The target was the bacillithiol system redox-active protein YtxJ from Planococcaceae, or possibly one domain of it. The site was a surface where a strand gave way to a loop and then a helix, with further helices and loops alongside.

Target sequence: MKQLKTVDDWYDVLNEAEHRPLILFKFSATCVASASAYKEMNELKSDLPIYLIIVQNARDVSNAIEADLGVRHESPQVLIMNSGRAIWQATHYKIKAKAIDQAIEQYVQ

Starting minibinder, 92 residues: NRRRIRRIIRKMIEIIKKIRKILKKLKKKLKEKKKQGDSEKAEKLEEIIEKARMAMFSLFLFLHDLLEDMDDEFDDILEELEEDDEDYYYDQ

Computed backbone of the complex, before any changes:
């Protein structure tokens, strides 16, 4: 997983998302549900790139993602991107490796 | 030894709650230094706050590992920590 720290990092990822599917994972380090989500994301066996946003360290990035994708911010939140758009999401305890694998299979291929 | 594991979990919860209190005090002091225009002290406080957040996150990860073998207590402990989280809406 690679961390996004600046809005410029986000614009690079948004451009990449126009050409290939990828995953965004946003979380707040002080939320206990974020630890559950982080463990699930580490168990995920996908080849898709995973980009990490720690909300408290990159609030401007989180705000830009919400504005650019038109998806209400939640934390923790996982977004699957394809063709420059968010096509699937899960939040809080719905973030499960199995659910994400199924969503990739259904919506990306 | 489930009894020893439960004791470790309770100590970790106590530490997490102490870190939350420290973070609350540090965030209040950060607001004061920003209001005063003291950029140097504000930057140092932000670094300390970040390190404390990551330390708490590491404790959450370890807690989840311990709780995997404690099925009937897992939800109760998570609920206790979520109810103690006074700053949830402000840290999102």
């Amino acid at each position: 997983m690679k961390q996004l720290k600046t809005v410029d990092d986000w614009y690079d990822v948004l451009n990449e998302a126009e050409h290939r599917p990828l995953i965004l994972f946003k979380f707040s380090a002080t939320c206990v549900a974020s630890a559950s989500a982080y463990k699930e994301m580490n168990e995920l066996k996908s080849d898709l790139p995973i980009y990490l946003i720690i909300v408290q360290n990159a609030r401007d990035v989180s705000n830009a993602i919400e504005a650019d994708l038109g998806v209400r911010h939640e934390s923790p939140q996982v977004l699957i991107m394809n063709s420059g758009r968010a096509i699937w999401q899960a939040t809080h305890y719905k973030i499960k490796a199995k659910a994400i694998d199924q969503a990739i299979e259904q919506y990306v291929q | 030894n489930r009894r020893r594991i439960r004791r470790i979990i309770r100590k970790m919860i106590e530490i997490i709650k102490k870190i939350r209190k420290i973070l609350k005090k540090l965030k209040k002091k950060l607001k004061e230094k920003k209001k005063q225009g003291d950029s140097e002290k504000a930057e140092k406080l932000e670094e300390i706050i970040e390190k404390a957040r990551m330390a708490m996150f590491s404790l959450f990860l370890f807690l989840h590992d311990l709780l995997e073998d404690m099925d009937d207590e897992f939800d109760d402990i998570l609920e206790e920590l979520e109810e103690d989280d006074e700053d949830y809406y402000y840290d999102q």

The site centred on target residues F27 to K39, bordered by V55 to R59, E66, H73, S75 and Y93. Every mutation was made in the binder, on the best design so far, called the current lead. All structures and outcomes were computed rather than measured, and real binding may differ.

## Variant 1: H64I

Per the model, H64I probably enhanced recognition of the target. In the binder's second helix, H64 had rested against target V32, A35, S36 and K39. Isoleucine kept all but V32, and binder F60 gained contact with target A35. An aliphatic side chain plausibly suited the alanine and the lysine's hydrocarbon stem better than a polar ring. This variant became the lead.

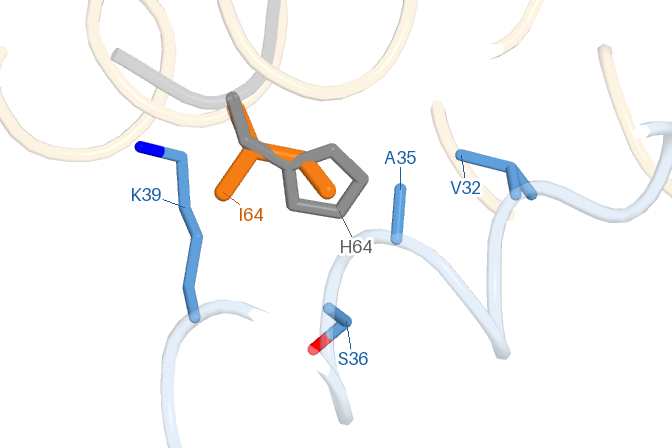
H64I beside target V32, A35, S36 and K39, with the old side chain gray, the new one orange and target residues blue. Here and below, any dashes link polar atoms that lie close in one sampled model; the text counts only contacts that most of the models share.

## Variant 2: R53Y+F60H+E86D

With R53Y+F60H+E86D, predicted binding fell sharply. In the second helix, R53 had lain against target T30 and Q56, and F60 against target T30, C31, V32 and A35; E86, in the binder's tail, had no steady partner. The variant could not be placed reliably, so no single mutation could be blamed.

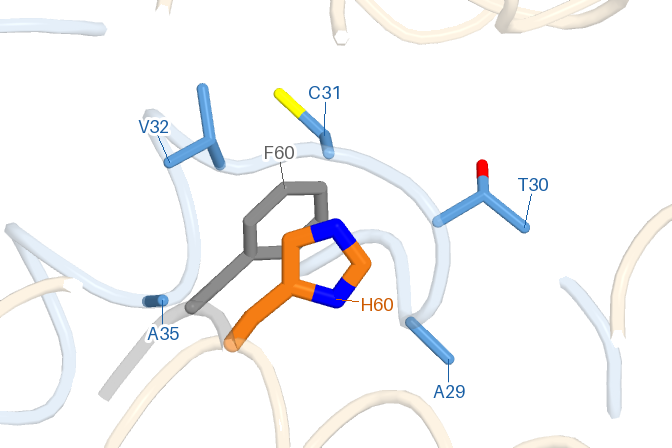
F60H with target A29, T30, C31, V32 and A35.

## Variant 3: F57W+F60A+L61I

F57W+F60A+L61I yielded a binder expected to hold more loosely. Tryptophan retained the partners of F57: target F27, A29, S34, A35 and Y38. But A60 reached only target V32, and I61 kept target A35 while losing Y38 and K39. The binder shifted, and although it made some new contacts, its L78 and L81 left target V32. Thinner packing along the second helix was a possible cause.

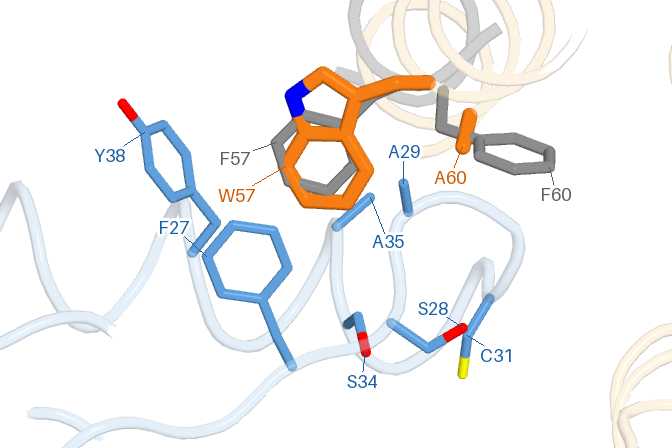
F57W and F60A with target F27, S28, A29, C31, S34, A35 and Y38.

## Variant 4: F57A

For F57A, the prediction was much weaker binding. Alanine removed the ring that had sat among target F27, A29, S34, A35 and Y38, and no dependable complex emerged. As this was the only change, F57 appeared to be an anchor, filling a largely nonpolar patch that a methyl group could not.

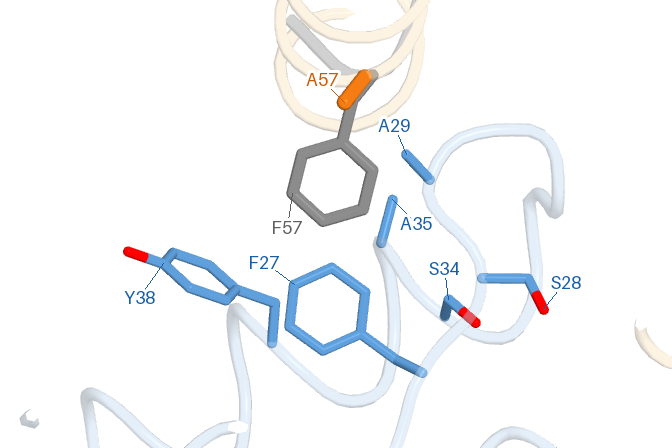
F57A laid onto the earlier design's pose, with target F27, S28, A29, S34, A35 and Y38.

## Variant 5: L61F+E82Y+D85R+Q92H

The model indicated that L61F+E82Y+D85R+Q92H probably impaired recognition severely. L61 had packed against target A35, Y38 and K39. In the tail, E82 had hydrogen-bonded to target Y93, D85 had grazed target T30, and Q92 had hydrogen-bonded to target R59 and S75. Crowding at position 61 or disrupted tail contacts might have been responsible, but the pose was too uncertain to tell.

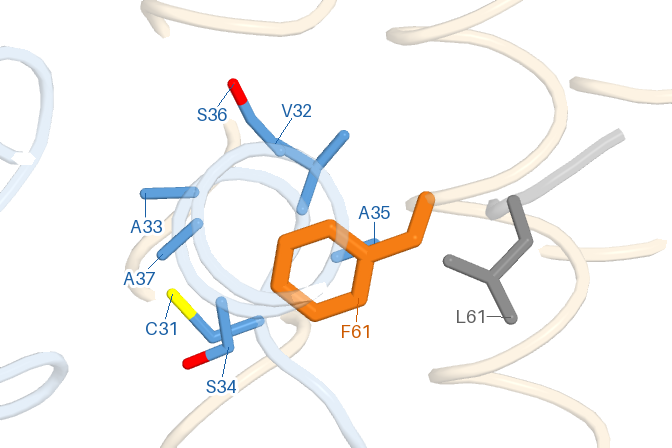
L61F laid onto the earlier design's pose, with target C31 through A37.

## Variant 6: F60Y+E82W+D85T+Q92S

Computed binding went down with F60Y+E82W+D85T+Q92S. Y60 stayed on target T30, C31 and V32 but lost A35. W82 lay against target V32, H92 and Y93, without the glutamate's hydrogen bond to Y93. T85 and S92 found no lasting partners, and binder Y88 left target C31. The added aromatic surface apparently did not make up for these losses.

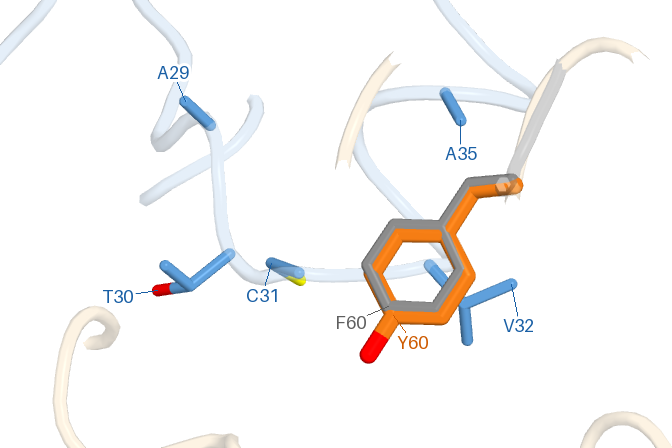
F60Y with target A29, T30, C31, V32 and A35.

## Variant 7: I16T+I64L+F74R

Applied to the lead, I16T+I64L+F74R gave a predicted tighter binder. L64 met the same target residues as isoleucine: A35, S36 and K39. Positions 16 and 74, in the first and third helices, had no steady target contact before or after. Binder Y90 gained target H73 while Y88 lost target C31. Leucine fits helices well, but the contacts did not reveal the source of the gain. All three mutations were carried forward.

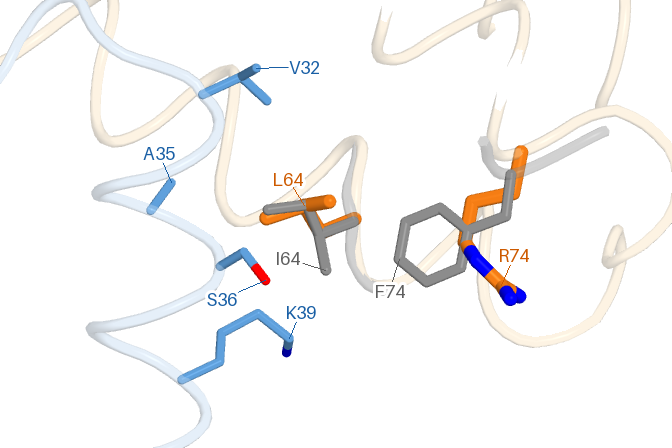
I64L and F74R, with target V32, A35, S36 and K39.

## Variant 8: R20Q+R53F+E82Q

The forecast for R20Q+R53F+E82Q was a large drop in binding. Position 20, in the first helix, still only brushed target T30. F53 added target A29 and N57 to the arginine's partners, while Q82 lost target Y93 and merely grazed V32. Neither the wider contact at 53 nor a new salt bridge from binder D87 to target R59 rescued the variant.

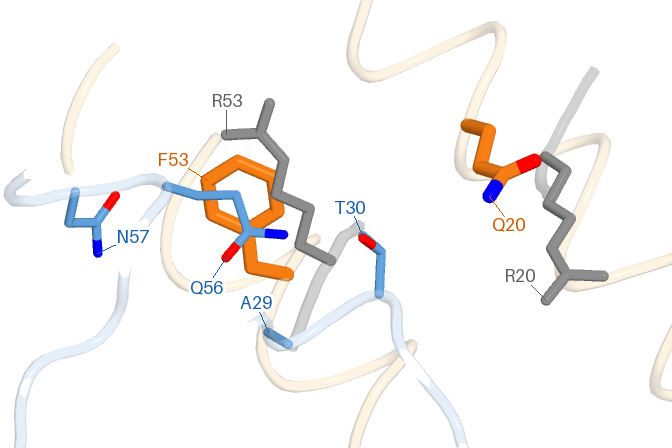
R53F and R20Q with target A29, T30, Q56 and N57.

## Variant 9: R53G+F60Y+E86Q+D87L

R53G+F60Y+E86Q+D87L probably weakened recognition, according to the model. Glycine, which also tends to destabilize helices, scarcely reached target A29 and T30. Y60 preserved the phenylalanine's contacts. Q86 lost a hydrogen bond to target Q56, and L87 lost contact with target S28. Binder L78 and E82 also left target V32. These scattered losses seemingly outweighed new hydrogen bonds to the target backbone.

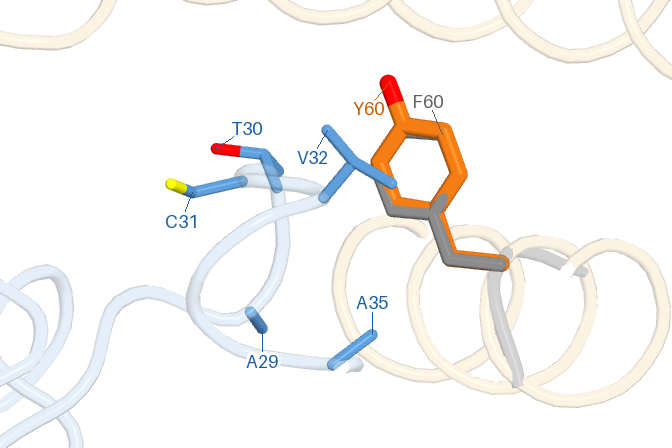
F60Y with target A29, T30, C31, V32 and A35.

## Variant 10: I22L+F60H+Y89D

With I22L+F60H+Y89D, expected binding stayed about level. Positions 22 and 89 had no regular target partners in either form. H60 kept target C31 and V32 but released T30, whose backbone gained a hydrogen bond from binder R20. Position 60 thus seemed to tolerate a smaller, more polar ring. The lead was retained.

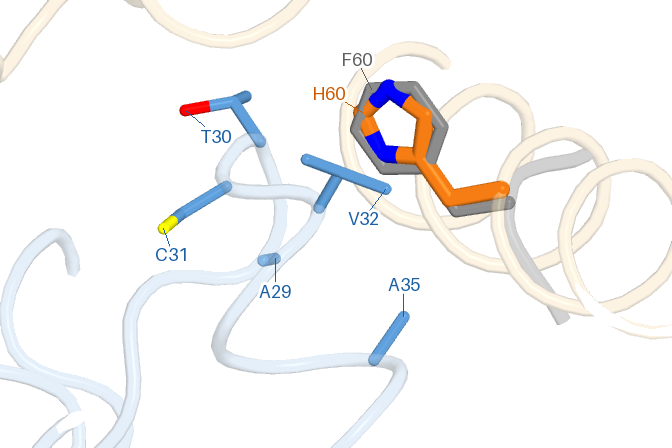
F60H with target A29, T30, C31, V32 and A35.

## Variant 11: E50H+F57M+D87K

E50H+F57M+D87K produced a far looser binder in the prediction. In the second helix, H50 lost the glutamate's hydrogen bond to target N57. M57 kept target F27, A29, S34 and A35 but not Y38, and K87 traded target S28 for glancing contacts. Flexible methionine may have been a poor substitute for a flat ring, though its effect was not isolated.

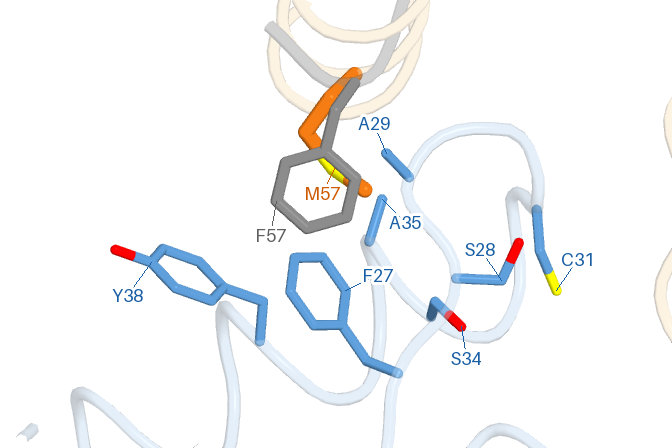
F57M with target F27, S28, A29, C31, S34, A35 and Y38.

## Variant 12: R53Y

For R53Y, the model called binding sharply down. Tyrosine kept target T30 and Q56 and added A29; binder D91 gained a salt bridge to target R59, and Y90 lost target H73. These contacts did not explain so large a penalty. Arginine's flexible stem and charged tip may have suited this polar edge better, and this mutation alone could have accounted for variant 2.

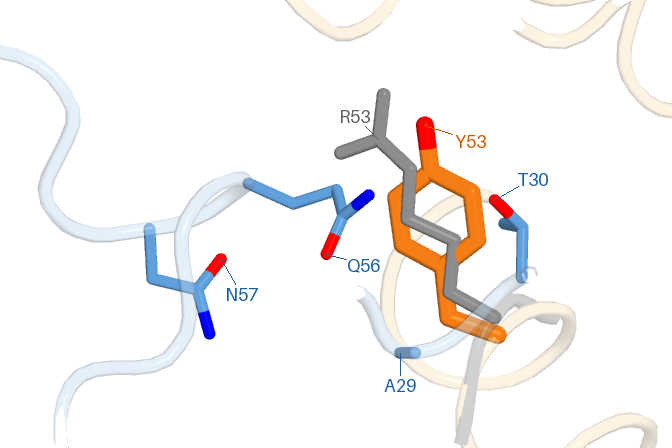
R53Y with target A29, T30, Q56 and N57.

## Variant 13: R53L+E68N+L78Q

In the model, R53L+E68N+L78Q probably did serious harm to recognition. L53 touched target A29 and Q56 but lost T30. At position 68 in the second helix, neutral asparagine gave up the salt bridge to target K39. In the third helix, polar Q78 only skimmed target V32 and Y93, where leucine had packed. Any of these losses could have contributed.

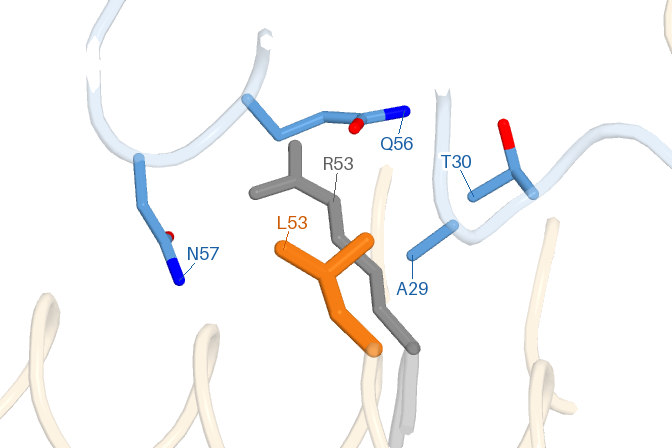
R53L with target A29, T30, Q56 and N57.

## Variant 14: F57Y+D65Y+Y90H

Predicted binding dropped steeply with F57Y+D65Y+Y90H. The mutations added a hydroxyl to the anchoring ring, removed the charge that paired D65 with target K39, and replaced a tail tyrosine that had touched target V55 and H73 and hydrogen-bonded to target N63. No trustworthy pose was found, leaving their separate effects unknown.

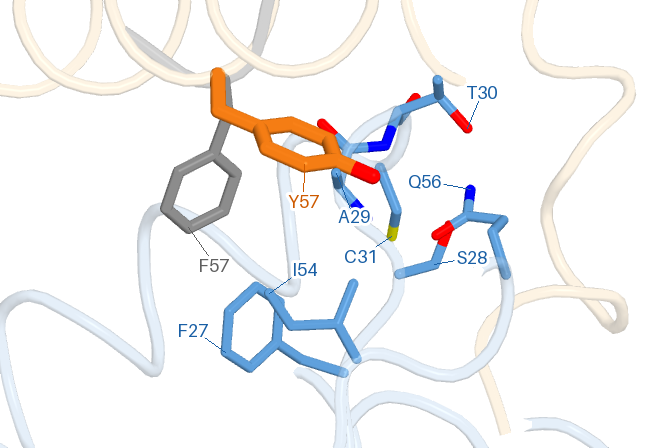
F57Y laid onto the earlier design's pose, with target F27, S28, A29, T30, C31, I54 and Q56.

## Variant 15: F60H+E83Y+E86D+D91N

F60H+E83Y+E86D+D91N made a binder modelled as tighter than the current lead. H60 touched only target V32, while Y83 packed on target T30, where glutamate had made no steady contact. D86 exchanged a hydrogen bond to target Q56 for contact with target V55 and a salt bridge to R59. Position 91 remained unengaged.

The pose shifted: binder D84 now hydrogen-bonded to target S28 and T30 and touched C31, while binder E82 let go of target V32 and Y93, and F57 lost target S34. A better-seated tail was a plausible explanation, although no one mutation could take the credit. This variant became the lead.

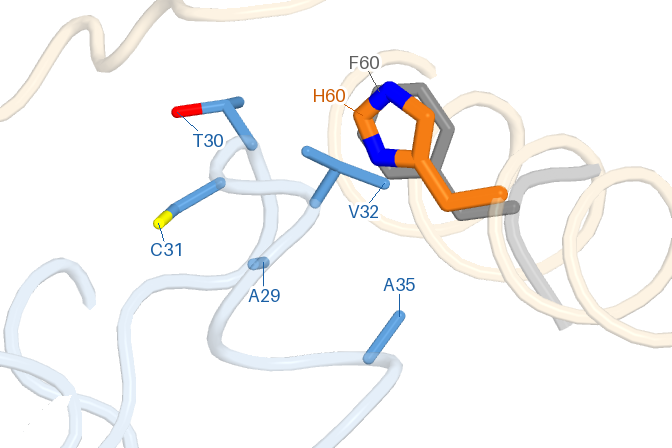
F60H with target A29, T30, C31, V32 and A35.

## Variant 16: E50Q+M56L+F57Y+D65E

The computed verdict on E50Q+M56L+F57Y+D65E was much weaker binding. Q50 lost the hydrogen bond to target N57, while L56 stayed on target T30. Y57 kept target F27, A35 and Y38 but lost A29. E65, though still acidic, no longer paired with target K39, suggesting that side-chain length mattered as well as charge.

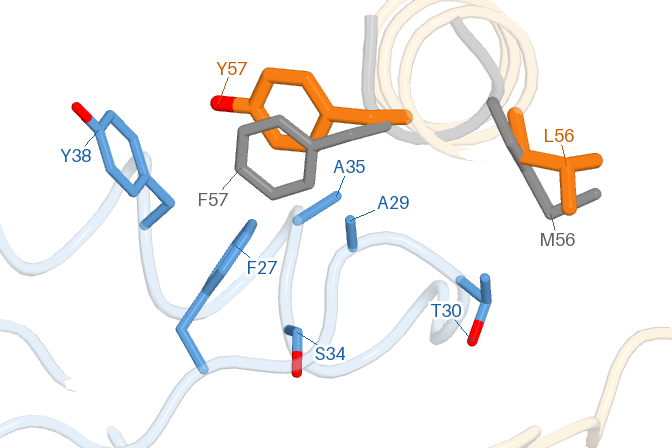
F57Y and M56L with target F27, A29, T30, S34, A35 and Y38.

## Variant 17: D87N

Per the model, D87N probably left recognition intact. This tail aspartate had no steady partner in the current lead, and asparagine only grazed target R59. The charge here appeared dispensable, and the lead was unchanged.

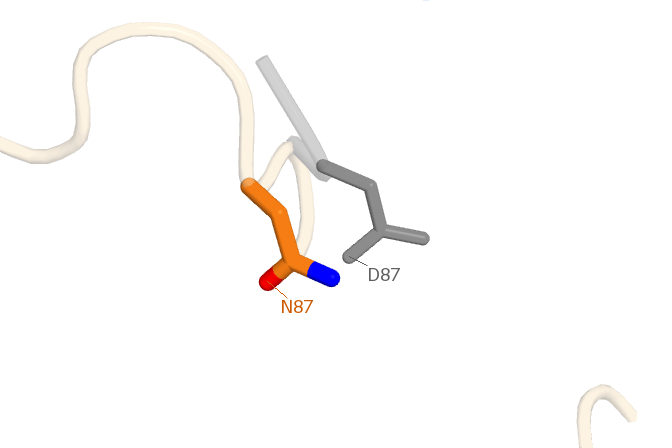
D87N, with no target residue close enough to be drawn.

## Variant 18: I49L+Y89D+Y90I

With I49L+Y89D+Y90I, predicted binding held roughly steady. None of these positions, one in the second helix and two in the tail, engaged the target consistently before or after. Binder E50 lost its hydrogen bond to target N57, and Y88 left target E66 and H73, suggesting that these peripheral contacts were not essential. The mutations were not kept.

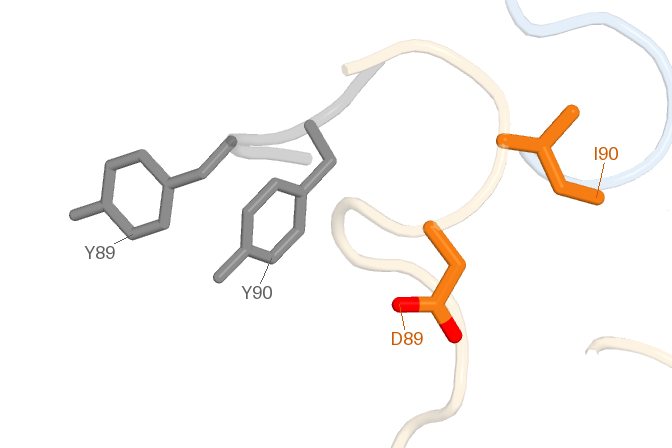
Y89D and Y90I, with the old binder laid onto the new pose and no target residue close enough to be drawn.

## The resulting design

Variant 15 was the best overall, with a confidently modelled interface and predicted binding far better than the start. It carried I16T+F60H+H64L+F74R+E83Y+E86D+D91N.

Final sequence: NRRRIRRIIRKMIEITKKIRKILKKLKKKLKEKKKQGDSEKAEKLEEIIEKARMAMFSLHLFLLDLLEDMDDERDDILEELEYDDDDYYYNQ

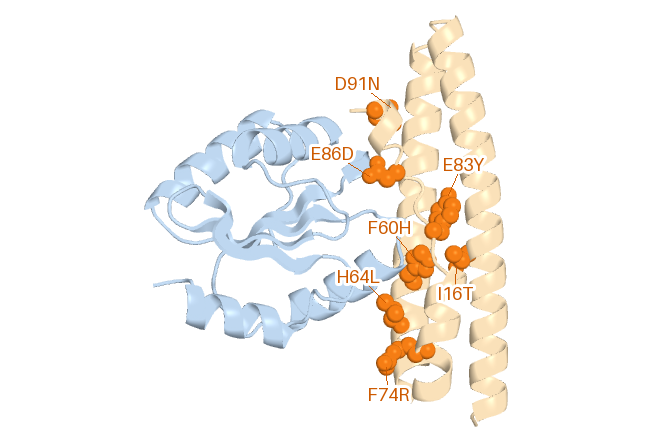
The whole final complex, with the target pale blue, the binder pale orange and side chains that differ from the start as orange spheres.

The predictions favored an interface built on the binder's second helix, with phenylalanine at 57 against target F27, A29, A35 and Y38, and arginine at 53 beside target T30 and Q56. Every variant replacing either fared worse, and F57A and R53Y each did so alone. Position 64 favored an aliphatic side chain over histidine against target A35, S36 and K39. Position 60 accepted phenylalanine or histidine beside target V32, whereas alanine and tyrosine appeared only in poorer combinations.

With less direct evidence, the predictions favored keeping binder L61 on target A35, L78 on target V32 and Y93, and the acids D65 and E68 beside target K39. In the tail, the best design placed Y83 on target T30, D84 and D85 in hydrogen bonds around that same threonine, and D86 against target R59. The changes to avoid were replacing binder F57 or R53, stripping the acids that faced target K39, and adding aromatic bulk on the assumption that more contact meant better predicted binding.